Minibinder design against DinB from Chloroflexota

A tryptophan on a strand was the landmark of this site on the damage-inducible protein DinB from Chloroflexota, with a tyrosine on the same strand segment and an arginine on a nearby helix. The designs aimed at it were minibinders of 69 residues. All structures and effects on binding described here came from computational prediction, not laboratory measurement.

Target sequence: MTASTPREVTVSDVISELFRHNLWANLRLLDASRALSAAQLQATVPGTYGSVHHTLWHIVACEERYVALLTNEWPERPLGELRRAPPLDDLVVSARRTGMALLRAAREANPGRVLRGVWQGRPYAFPVAVPLVQAITHGAEHRAQVAVVLSRQGVTPPERDGWAYHAAGGLRA

Starting binder: MPINLFPASSARARRRLRRLRALSAGLDPADQMRVFMDYSLAPDDDDDDDDFIAMVRRRVRDLERRRRR

Predicted complex (target, then binder):
């Protein structure tokens, strides 16, 4: 690396920060959830997806599916096949693995790639960006729902937005 | 070859996917896939199957309305 200039920042560098933030934000909520009793972890609030535990499981399980769309591979034991939400420590392990896989896929994506397949006897085709955008937007939506449920359990939700990510130093810290 | 987007190794999981297909059969393929992405991971067991079905039906109605615009 012969030069380190501010003018050589690429679009890929910016997109990488979205996925670094996504993983960081998921881990912030998983860590905050360790303080909950079993009853608090399972409590629900009308208008949200489900309990804290179930919603965090759903976020990570969907990330596995987005990775599977991008890489054509599933982990040996997909989270979505479990009968119930796994222990938080297992979700943390999965969240780290899957979040890093999303980051790699985003950095390596050929923008012109079209994801093609057959689903229920019908062909589908959509740009590679679709699961990448969905991972970010889906994650943000459900993390907001987790924060609502945490607040109703008397737990102040950790800050998890882009300002908080920057203040924490992100992956630089 | 195409990956299985919604793996289901148990009879219960396969029945759930068949039900989702039935409830969403009127949607175009892109919208039907959105329903599967949101609802193929079931709520925890046993109870609340009626709540789950109601939630899926609301989503299907919303998608149908937006497409007709």
């Amino acid at each position: 690396m012969t030069a380190s200039t501010p003018r050589e920042v690429t679009v890929s560098d910016v997109i990488s920060e979205l996925f670094r933030h996504n993983l960081w934000a998921n881990l912030r909520l998983l860590d905050a959830s360790r303080a909950l009793s079993a009853a608090q972890l399972q409590a629900t609030v009308p208008g949200t997806y489900g309990s804290v535990h179930h919603t965090l499981w759903h976020i990570v399980a969907c990330e596995e599916r987005y990775v599977a769309l991008l890489t054509n591979e599933w982990p040996e034991r997909p989270l979505g096949e479990l009968r119930r939400a796994p222990p938080l420590d297992d979700l943390v392990v999965s969240a780290r693995r899957t979040g890093m896989a999303l980051l790699r896929a985003a950095r390596e994506a050929n923008p012109g790639r079209v994801l093609r397949g057959v689903w229920q006897g019908r062909p589908y085709a959509f740009p590679v960006a679709v699961p990448l955008v969905q991972a970010i937007t889906h994650g943000a939506e459900h993390r907001a729902q987790v924060a609502v449920v945490l607040s109703r359990q008397g737990v102040t939700p950790p800050e998890r937005d882009g300002w908080a990510y920057h203040a924490a130093g992100g992956l630089r810290a | 070859m195409p990956i299985n987007l919604f793996p289901a190794s148990s009879a219960r999981a396969r029945r759930r996917l068949r039900r989702l297909r039935a409830l969403s059969a009127g949607l175009d393929p892109a919208d039907q896939m959105r329903v599967f992405m949101d609802y193929s991971l079931a709520p925890d067991d046993d109870d609340d199957d009626d709540d789950f079905i109601a939630m899926v039906r609301r989503r299907v109605r919303d998608l149908e309305r937006r497409r007709r615009r």

In the starting model, the binder's N-terminal loop ran past target residues R65, L69, W74 and E81. Its second helix lay against target W119 and R65, and the following loop reached target H54, W57 and H58. Every replacement below was made in the binder, on the best design so far.

Round 1. With S9K installed, the binder was predicted to be about equivalent to the start. In the N-terminal loop, serine had hydrogen bonded to target E81 through both backbone and side chain. Lysine only grazed E81 and formed no salt bridge, despite its opposite charge. Those serine bonds appeared dispensable, and the starting design stayed in place.

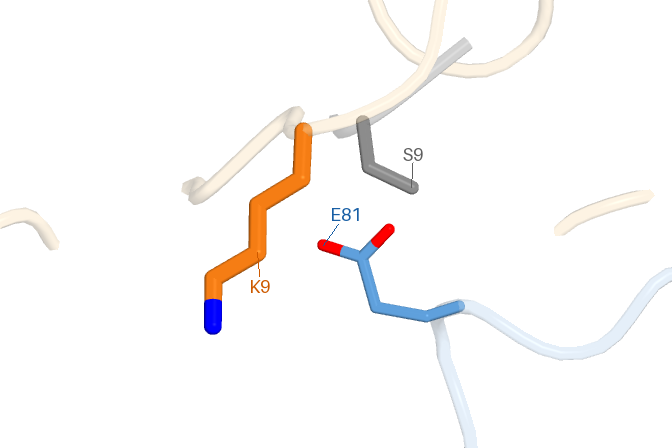
S9K beside target E81, with the old side chain gray, the new one orange and target residues blue, as in all the close-ups. Throughout, dashed lines are the polar contacts of just the one model drawn; the text goes by what most predictions agree on, which may be fewer bonds.

Round 2. F36L came out as probably looser than the starting design. Leucine, like phenylalanine, rested against target W119 from the second helix. Elsewhere, binder Q32 lost its hydrogen bond to target Q120, while the backbone of binder M1 gained one to target N72. A flat ring may have covered the tryptophan better than a smaller, branched side chain, and F36 was retained.

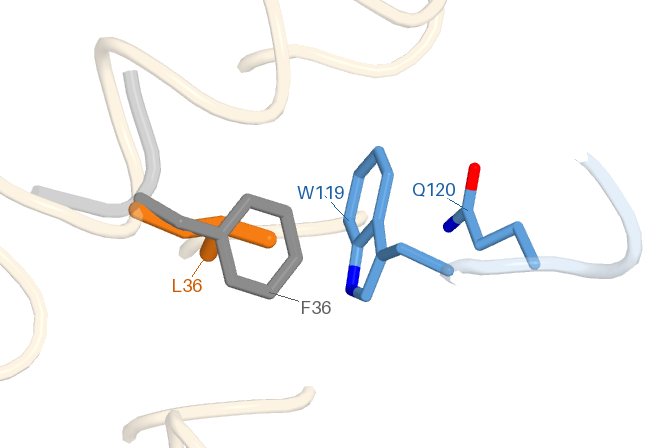
F36L with target W119 and Q120.

Round 3. L5I: no appreciable change in predicted binding. Isoleucine reproduced this loop leucine's contacts with target L69 and Y124, along with its backbone hydrogen bond to target R65. The patch seemed to accept either branching pattern in a hydrophobe of this size. Leucine remained.

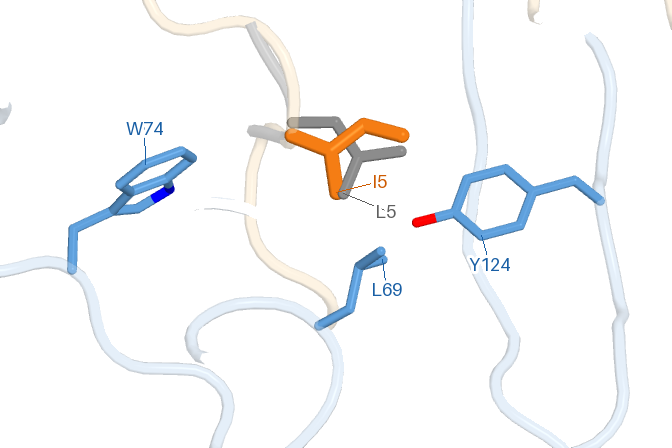
L5I with target L69, W74 and Y124.

Round 4. When D45N was made, predicted affinity climbed. The aspartate, in the acidic loop after the second helix, had only brushed target R83 and R84, and asparagine made no lasting target contact. Binder L5 now reached target W119, and the M1 backbone bonded to target N72. Removing a charge from a crowded acidic stretch may have let the binder settle differently, but the local contacts did not explain the gain. D45N was carried forward.

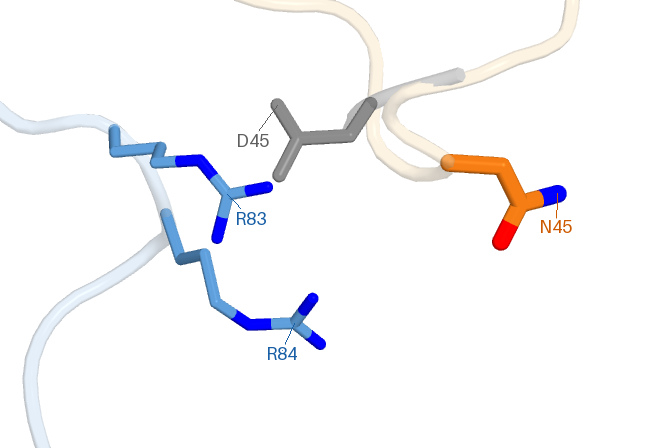
D45N with target R83 and R84.

Round 5. With M37E installed, the model predicted a superior binder. Methionine, on the second helix, had simply leaned on target R65. Glutamate formed a salt bridge with that arginine, hydrogen bonded to target Y66 and Q134, and fitted against C62 and Y66. A carboxylate among a positive charge and hydrogen bond donors plausibly outweighed the hydrogen bonds lost by binder M1, L5 and Q32. M37E joined D45N in the best design so far.

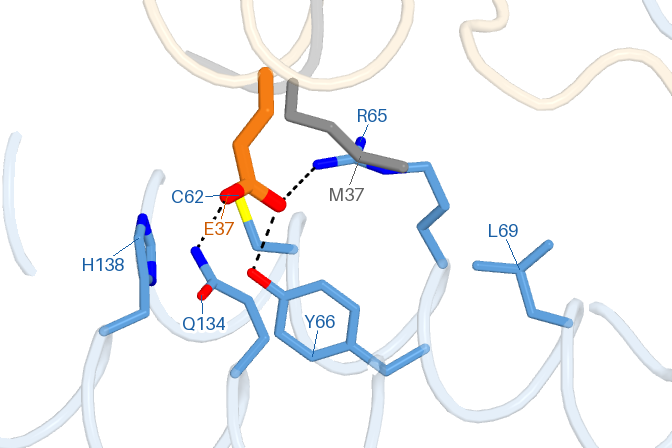
M37E with target C62, R65, Y66, L69, Q134 and H138.

Round 6. R21G was judged probably tighter than the best design so far. The arginine on the first helix had lain against target Q120, which glycine scarcely reached, and binder Q32 now settled against Q120. Glycine usually costs a helix some stability, so the benefit may have come from clearing room around this target loop. R21G was kept, and the D45N/M37E/R21G binder became the design to beat.

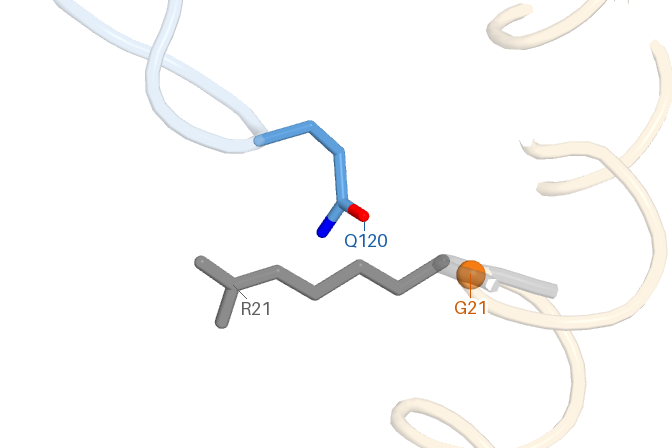
R21G with target Q120.

Round 7. F36I: a far worse binder, by prediction. Phenylalanine by now touched both target W119 and Q120, whereas isoleucine reached only W119. The N-terminal loop also lost contacts, binder I3 with target A68 and N72 and binder P7 with target P78. As with leucine, an aliphatic side chain seemed a poor substitute for the ring, and beta branching may also have strained the helix. The replacement was dropped.

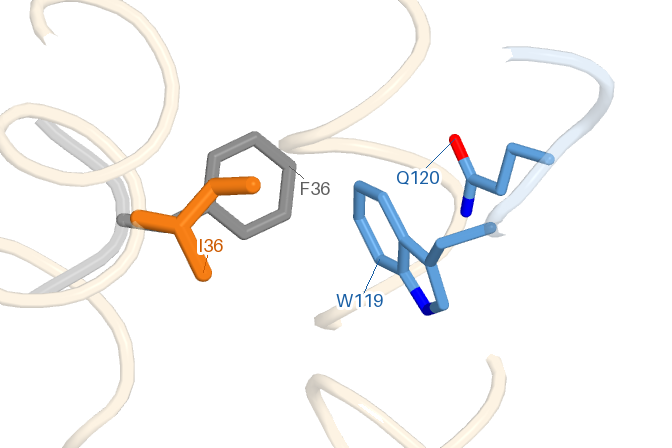
F36I with target W119 and Q120.

Round 8. When M33F was made, computed affinity fell sharply. Methionine on the second helix had contacted target W119, and phenylalanine extended that to Y124 and F126. Farther along, however, binder L41 lost target H58 and binder A42 lost target R83, although new contacts formed with target H54 and R122. The rigid ring may have shifted the helix where flexible methionine could adapt. M33 stayed.

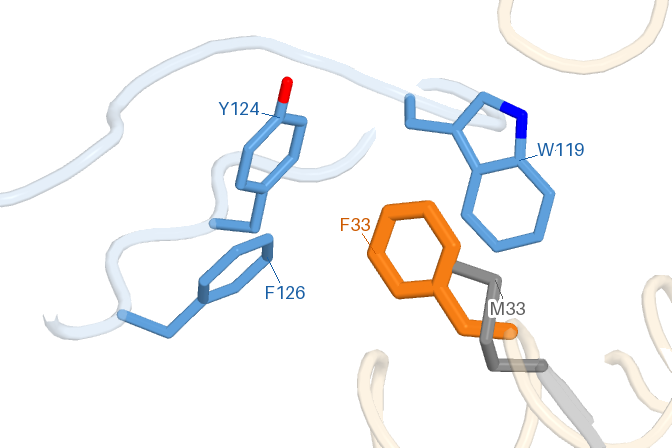
M33F with target W119, Y124 and F126.

Round 9. With R12H installed, the binder was expected to be inferior. Arginine on the first helix had lain against target R83 despite their like charges, and histidine kept the contact without that repulsion. Meanwhile, the bonding between binder S9 and target E81 rearranged, and the backbone of binder D38 lost its hydrogen bond to target Y49. These changes gave no clear reason for the decline. R12 was retained.

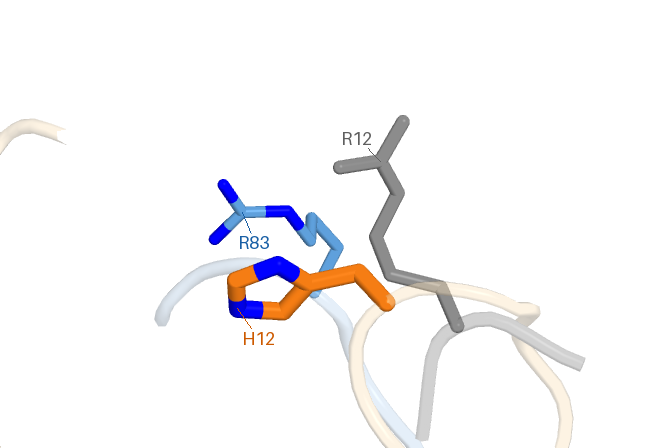
R12H with target R83.

Round 10. P7D came out as probably much looser than the best design so far. Proline in the N-terminal loop had nestled against target W74 and P78. Aspartate kept only W74 and brought a negative charge close to target E81, while binder I3 lost target A68. Repulsion, reduced nonpolar contact and a floppier loop could all have contributed. Proline stayed.

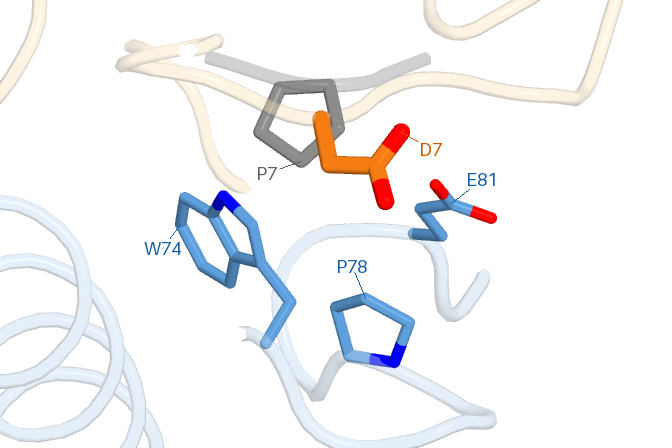
P7D with target W74, P78 and E81.

Round 11. F36Y: a worse binder in the model. Tyrosine preserved the ring's contacts with target W119 and Q120 and added a hydrogen bond to Q120, so the contacts did not account for the loss. The hydroxyl may have cost more to strip of water than its bond repaid. Phenylalanine, favored over leucine, isoleucine and tyrosine, was kept.

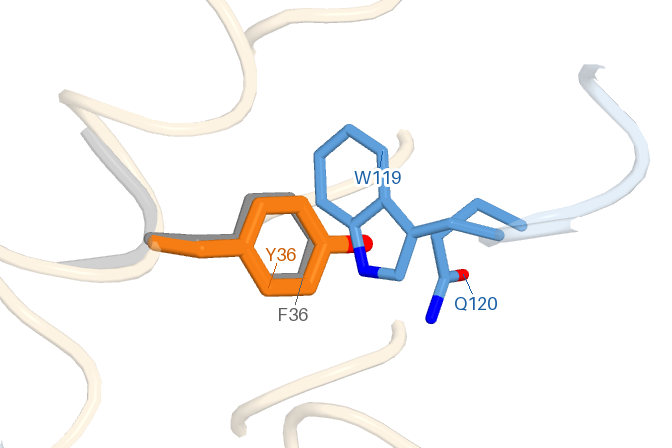
F36Y with target W119 and Q120.

Round 12. When E37M restored the original methionine, predicted affinity dropped steeply. Methionine touched target R65 and Y66 but could not supply the salt bridge to R65 or the hydrogen bonds to Y66 and Q134. This agreed with round 5 and supported the inference that these polar interactions were what made glutamate valuable. E37 remained.

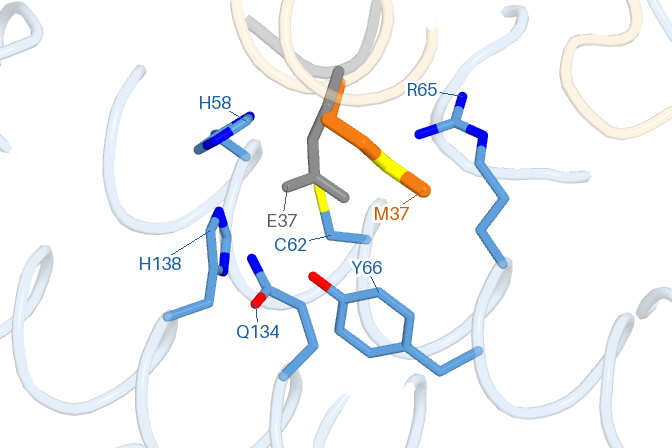
E37M with target H58, C62, R65, Y66, Q134 and H138.

Round 13. With D44N installed, the binder was predicted to be far inferior. This loop aspartate had hydrogen bonded to target H54, whereas asparagine held no consistent contact. Binder L41 and P43 engaged H54 instead, and the backbone bonds from binder S9 to target E81 and from binder D38 to target Y49 disappeared. The carboxylate may have anchored the loop, which would explain why the same exchange fared so differently at the loosely engaged position 45. D44 stayed.

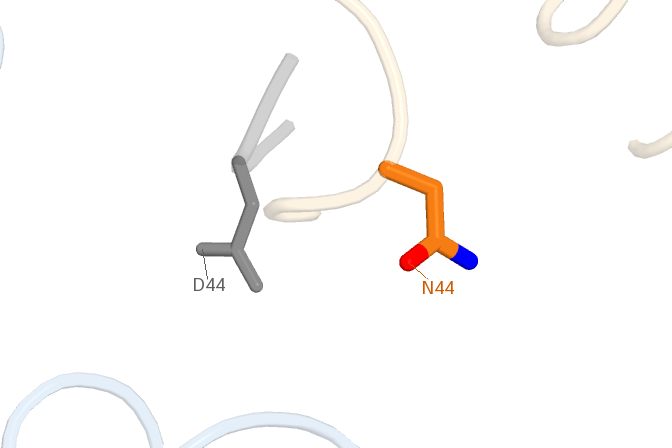
D44N with the old binder laid onto the new pose, and no target residue near enough to be drawn.

Round 14. F6E was judged probably far looser than the best design so far. Phenylalanine in the N-terminal loop had lain against target R65 and W119. Glutamate hydrogen bonded to W119 and formed a salt bridge with R65, but binder E37 lost its own bridge to that arginine. The two acids seemed to compete for one partner, and the aromatic surface was gone as well. F6 was retained.

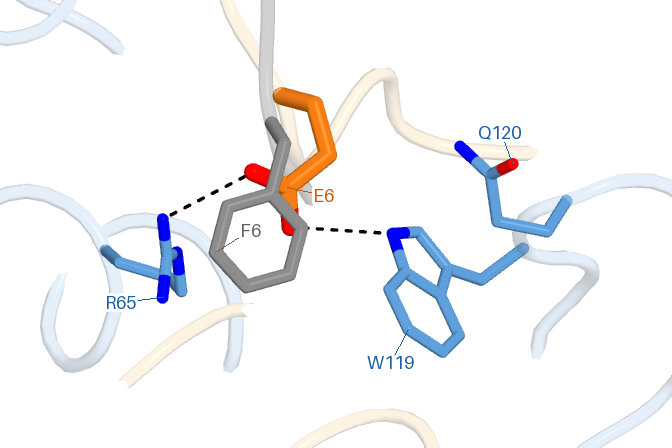
F6E with target R65, W119 and Q120.

Round 15. L5Y: a worse binder, as computed. Leucine had contacted target L69, W119 and Y124. Tyrosine lost Y124, and neighboring binder I3 came away from target A68 and N72. Since isoleucine had been tolerated, the larger, more polar ring was probably a poor fit for this patch. Leucine stayed.

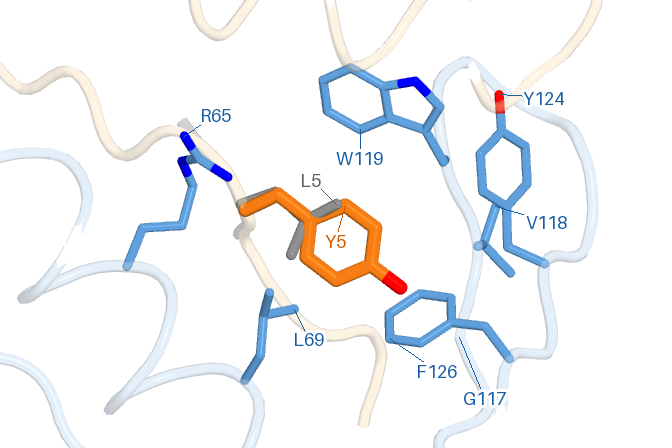
L5Y with target R65, L69, G117, V118, W119, Y124 and F126.

The best design overall was D45N/M37E/R21G, reached in round 6. It was predicted to bind far better than the start, and its interface was modelled with confidence.

Final binder: MPINLFPASSARARRRLRRLGALSAGLDPADQMRVFEDYSLAPDNDDDDDDFIAMVRRRVRDLERRRRR

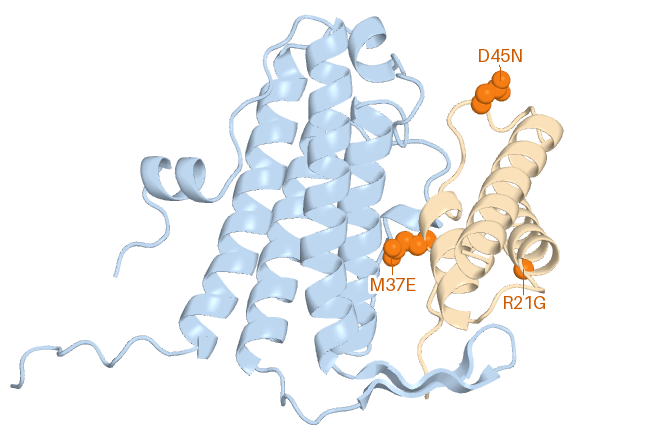
The whole final complex, with the target pale blue, the binder pale orange and side chains that differ from the start shown as orange spheres.

The predictions favored a nonpolar cluster around target W119: phenylalanine at binder positions 6 and 36, methionine at 33, and leucine or isoleucine at 5, which also met target L69 and Y124. Proline at binder position 7 suited target W74 and P78. On the polar side, they favored glutamate at binder position 37, facing target R65, Y66 and Q134, and aspartate at 44, facing target H54. They also preferred glycine to arginine at binder position 21, asparagine to aspartate at 45 and arginine to histidine at 12, for less certain reasons, while position 9 tolerated lysine.

The predictions argued against aromatic rings at binder positions 5 and 33, aliphatic side chains or tyrosine at 36, and removing the charge at 37 or 44. They also disfavored an acid at binder position 7, near target E81, or at 6, where it appeared to compete for target R65.